The target is a DUF664 domain-containing protein from Actinomycetes.

Target sequence: MGVAEGDRGGFLGVGELIALARTAPEPRLVPDKRGVVHTAASNAAWCPAILARGDTLDDLWRFCVLQTLDDYASTLRWGGAQEAARVFAEEPAPTGAQQVDAALAALAEHLAERDGWEAPAWAGDPARTTTWYPDLLEMDRHEATHHGPKAFRRHGVFITHRALGRA

Starting minibinder: SIFDEIRREANDVVEEASIEDLEPKRIVRRFVYLLADDIEAAGGLTDAQAAEYAAEVAEDAMNEVDDPDEKALFDEIKWKLKRLARENQ

Nothing here is measured: every structure and every effect on binding is a computed prediction.

Our first mutant carries two replacements, D12S in the binder's helix 1 and Y53S in helix 3. D12 forms a salt bridge with target R77 but lies near the like charge of target D32, while Y53 just grazes target L12. The pair is predicted to be harmless, with no real gain, so the start remains our working design. S12 has no lasting contact, and S53 hydrogen-bonds to the backbone of target R8. The gains and losses may simply balance.

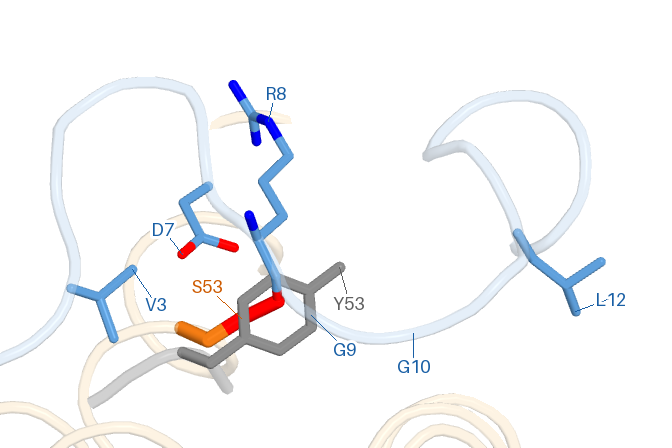
Y53S near target R8 and L12, with the old side chain in gray, the new one in orange and target residues in blue. In every panel, a dashed line is a polar contact in that particular model; a bond that most other predictions lack is treated as absent in the text.

Next is A42Y, in helix 2, where the alanine rests against target G10 and F11. The prediction is essentially no change, and we leave it behind. The tyrosine lies against target D7 and F11, which suggests that there is room for a ring here but little need for one.

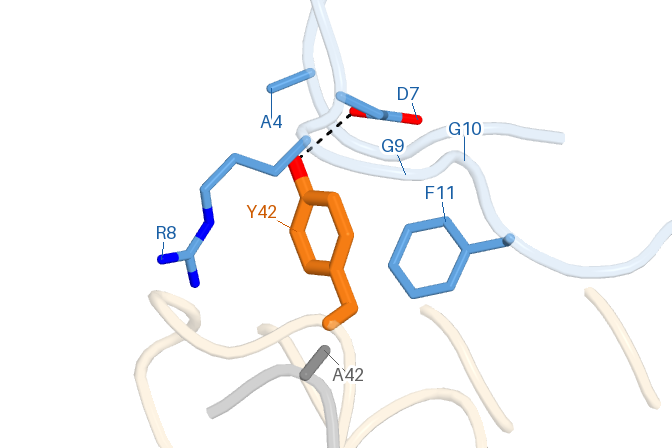
A42Y beside target D7, G10 and F11.

Now take D38H in helix 2 with R83H in helix 4. Binder D38 sits along the target loop from G10 to L12, hydrogen-bonding to its backbone. Binder R83 hydrogen-bonds to target H38 and N43, leans on Q67 and pairs with D71. This mutant is predicted to be harmful and is dropped. The histidine at 38 touches only target F11, and the one at 83 only target Q67. Lost polar contacts are the likely cost, though we cannot divide it between the two sites.

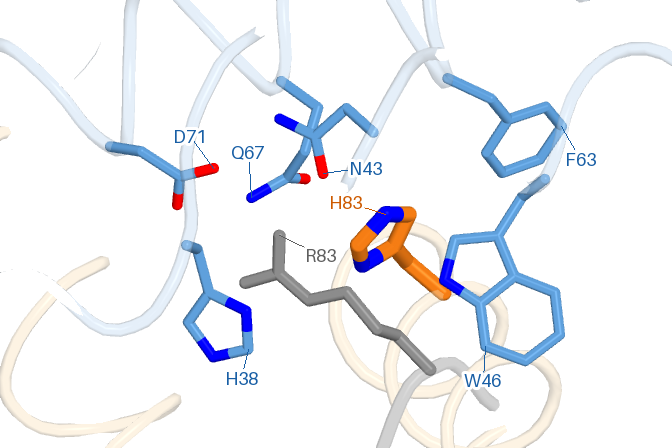
R83H among target H38, N43, Q67 and D71.

Also in helix 4 is A72Q, at an alanine that only brushes target R62. It comes out neutral in the prediction and is not kept. The glutamine merely brushes target R166 instead, so this position seems peripheral.

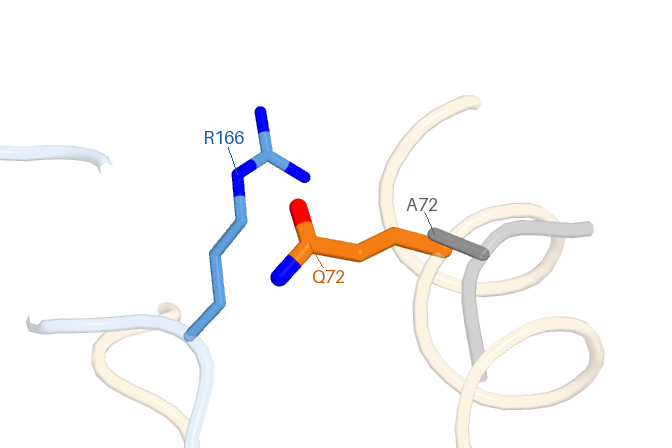
A72Q next to target R166.

With Y53L we return to the helix 3 tyrosine that grazes target L12. The replacement is predicted to be harmless, and the working design stays put. Leucine finds no stable partner, and binder D38 loses some of its contact with target F11 and L12. Elsewhere, binder I27 and R30 pick up target R22, perhaps in compensation.

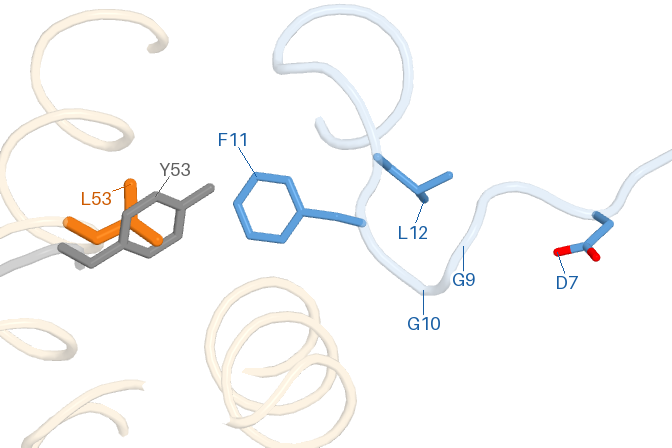
Y53L near target G10, F11 and L12.

What about I27V with L35D, both in helix 2? I27 is in faint contact with target A21 and R22, and L35 lies against target L17. This combination is predicted to be very harmful, and we discard it. The binder can no longer be placed reliably on the target, so there are no new contacts to read. My main suspect is the aspartate, since burying a charge against leucine means shedding water with no polar partner in return. The valine may contribute too.

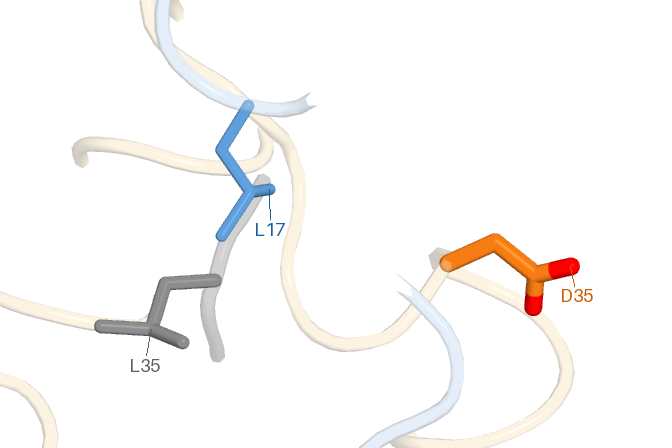
L35D beside target L17, with the mutant overlaid on the working design's pose.

The next mutant joins L45Y, at a loop residue with no regular target contact, to R83H, at the arginine that engages target H38, N43, Q67 and D71. Harmful, says the prediction, so neither is kept. Y45 gains a hydrogen bond to the backbone of target R8, but H83 again retains only target Q67. Two weaker mutants now share R83H, which suggests that histidine, shorter and mostly uncharged, cannot do the arginine's job.

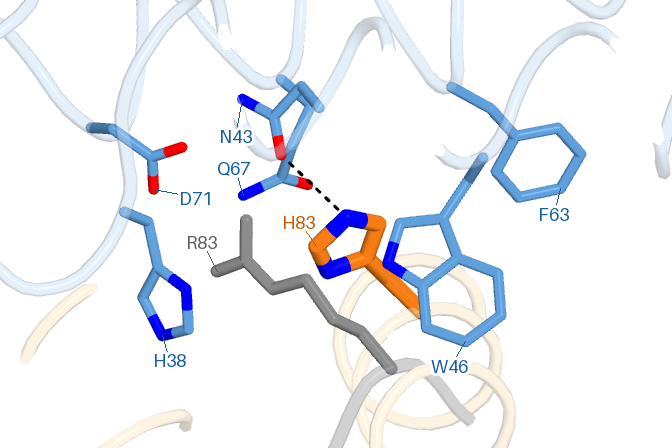
R83H with target H38, N43, Q67 and D71 around it.

In helix 3, D60A trims an aspartate that rests on target V14. We see no appreciable predicted effect and move on without it. Alanine still touches V14, so the contact apparently has no need of the carboxylate.

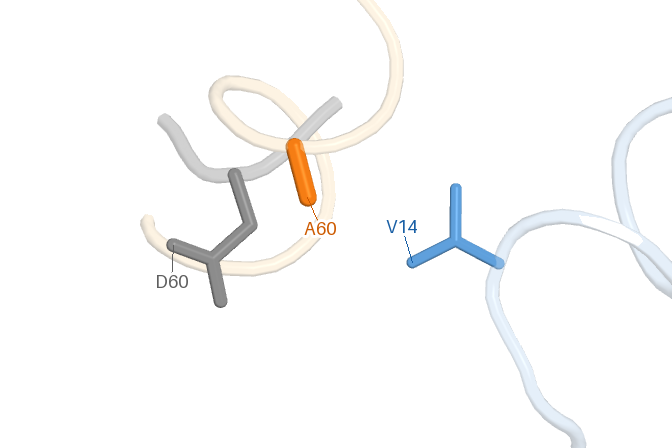
D60A beside target V14.

Consider Q49T in helix 3 together with K80A in helix 4. Q49 has no persistent contact, whereas K80 forms a salt bridge with target D70. The two together are predicted to be harmful and are set aside. Neither new residue holds on to the target, and binder S18 loses its backbone hydrogen bond with target R166. Leaving D70 without its positive partner is the likeliest explanation, although K80A is not tested alone.

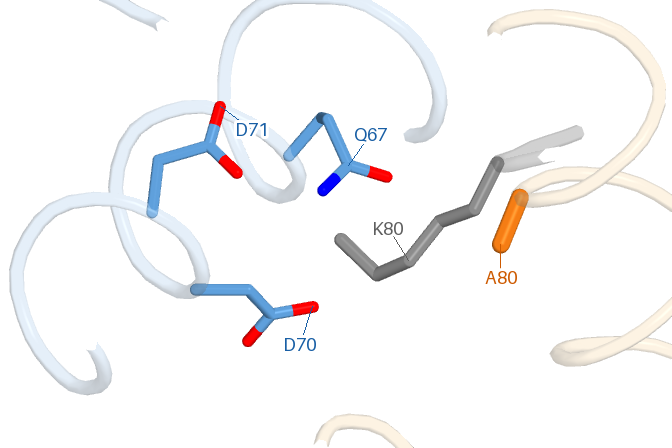
K80A near target Q67, D70 and D71.

Then comes N11E with R83W. In helix 1, N11 hydrogen-bonds to the backbone of target V30, and R83 has its polar network with target H38, N43 and D71. The predicted effect is harmful, so the working design stands. E11 only skims target L29. The tryptophan spreads across target N43, W46, I50, F63 and Q67, yet makes none of the arginine's polar bonds. Broader packing seems unable to repay what the two positions give up.

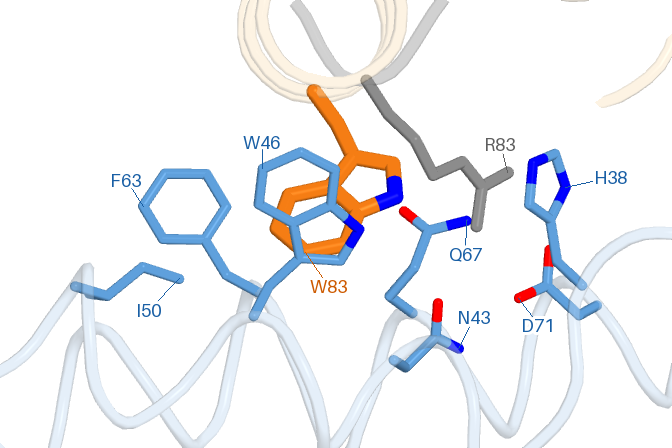
R83W among target H38, N43, W46, I50, F63, Q67 and D71.

A61G removes a helix 3 methyl group that lightly touches target V14 and I18. It is predicted to be harmless, but earns no place in the working design. Glycine has the same marginal contacts, so the methyl probably adds little to the interface.

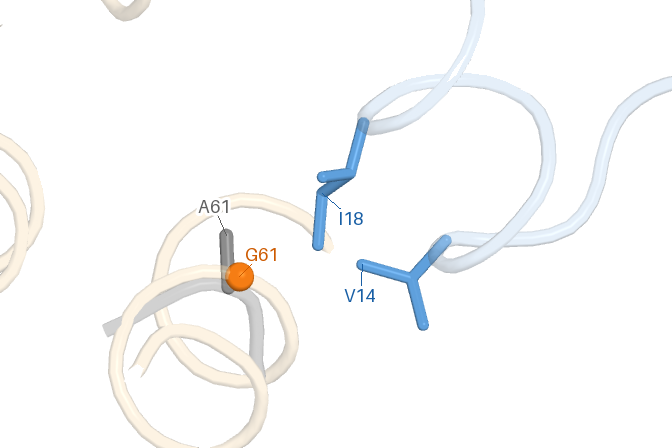
A61G near target V14 and I18.

Now we pair A42H, at the alanine against target G10 and F11, with K82L, at a helix 4 lysine without a steady partner on the target. The prediction hardly moves, and neither is carried forward. Histidine keeps the alanine's neighbours, and L82 stays out of the interface. Once more, position 42 looks tolerant.

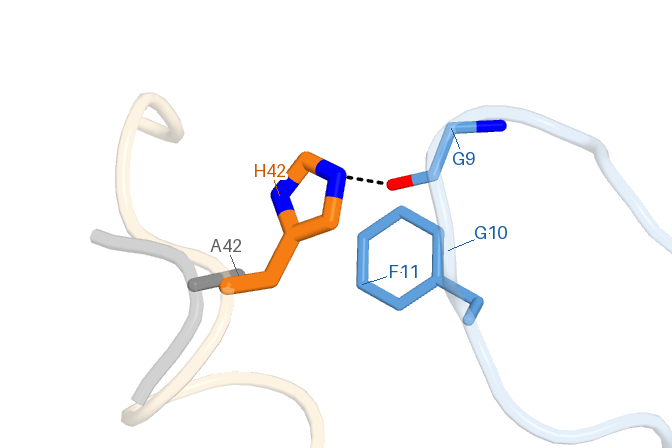
A42H alongside target G9, G10 and F11.

Let us turn to I27F with E76R. I27 only just reaches target A21 and R22. E76, in helix 4, forms salt bridges with target R62 and R166 but sits close to the negative target D70. This mutant is predicted to be helpful, and it becomes the working design. F27 settles against target I18, A21 and R22, while R76 pairs with target D70 despite lying near the positive R166. Binder R29 also gains a salt bridge to target E26. The ring may fill space that isoleucine leaves open, and the charge reversal may suit D70, but either could account for the gain.

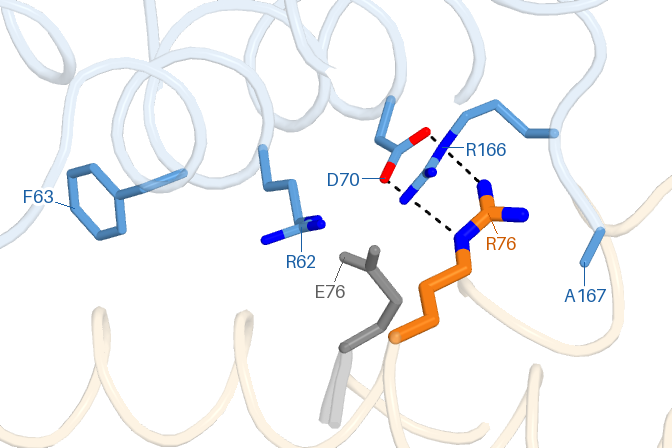
E76R among target R62, D70 and R166.

On that background, R7D reverses the charge of a helix 1 arginine lying against target V30. The replacement is predicted to be harmful, so the arginine stays. The aspartate scarcely reaches V30, and its neighbours let go as well: binder D4 and N11 lose target V30, and binder E5 loses its salt bridge to target K33. The long arginine plausibly helps seat this whole stretch of helix.

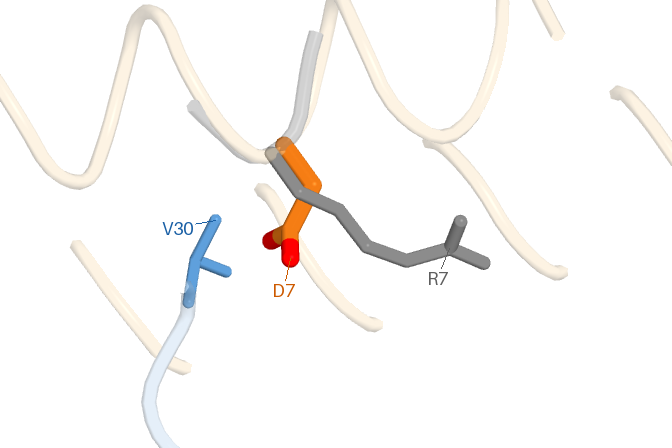
R7D next to target V30.

Further along helix 1 is E16T. The glutamate forms a salt bridge with target R77, but it too lies near target D70. Here the predicted effect is helpful, and T16 joins the working design. Threonine nestles against target A73, while binder D12 gains a hydrogen bond to target S74 and no longer crowds target D32. Easing the repulsion between acids, with a compact side chain that still packs, probably outweighs the lost salt bridge.

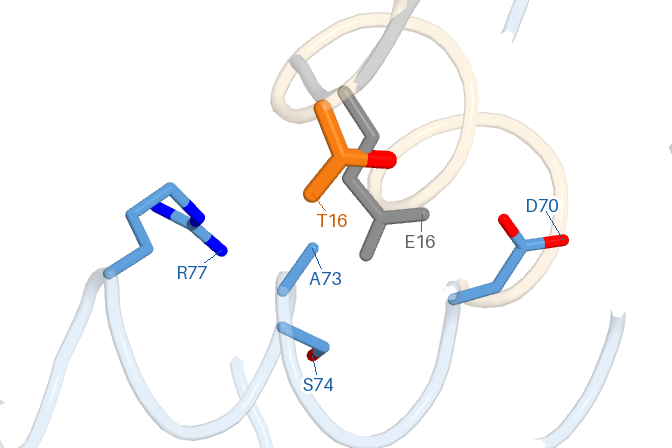
E16T near target D70, A73, S74 and R77.

Another mutant combines L35F in helix 2 with R86L in helix 4. L35 contacts target L17, and R86 lies on target W46 and I50, near the like charge of target R53. The pair is predicted to be helpful, and we keep both. F35 stays on L17, and L86 touches target W46, I50 and now F63. Leucine likely suits this hydrophobic patch and removes the repulsion from R53, though its share cannot be separated from the phenylalanine's.

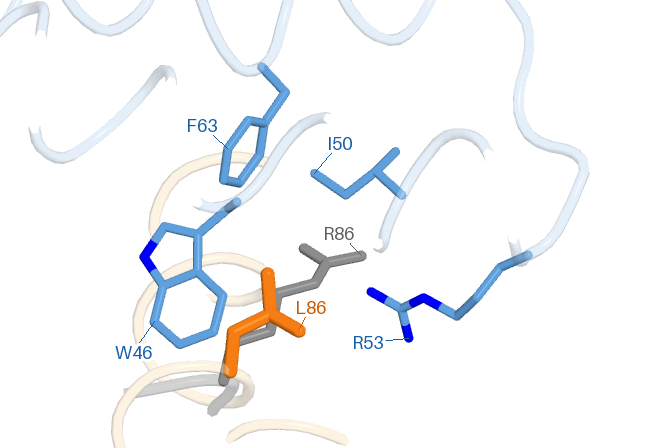
R86L among target W46, I50, R53 and F63.

That working design is the best of the series. It carries E16T, I27F, L35F, E76R and R86L, is predicted to be far better than the start, and has a confidently modelled interface.

Final sequence: SIFDEIRREANDVVETASIEDLEPKRFVRRFVYLFADDIEAAGGLTDAQAAEYAAEVAEDAMNEVDDPDEKALFDRIKWKLKRLALENQ

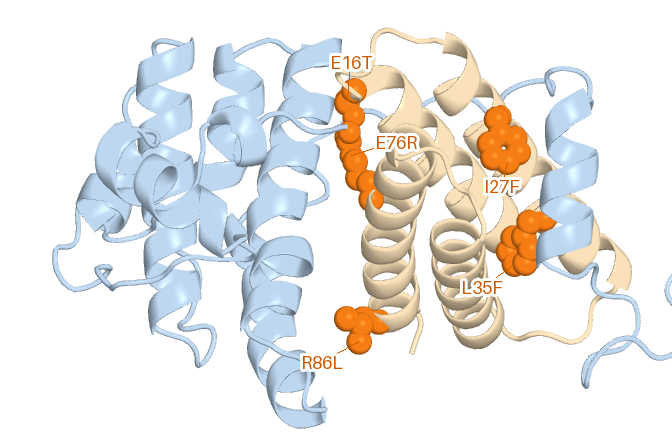
The whole final complex, with the target in pale blue, the binder in pale orange and the side chains that differ from the start as orange spheres.

So what does this target want from a binder? Along helix 2, the predictions favor substantial hydrophobic side chains, here F27, F31, L34 and F35, against the target helix from L17 to R22. Binder R30, Y33 and D38 add hydrogen bonds to the target's backbone. On helix 1, they favor keeping R7 against target V30 and placing a small, uncharged residue at 16. On helix 4, they favor positive charges at 76 and 80 near target D70, an arginine at 83 to reach target H38, N43 and D71, and a nonpolar residue at 86 for target W46, I50 and F63.

Binder positions 42, 53, 60, 61 and 72 accept the replacements tried without predicted benefit. As for what to avoid, remembering that several of these lessons come from paired replacements, the predictions argue against acids at 7 or 35, acids facing target D70, and trading the polar contacts of R83 for a ring.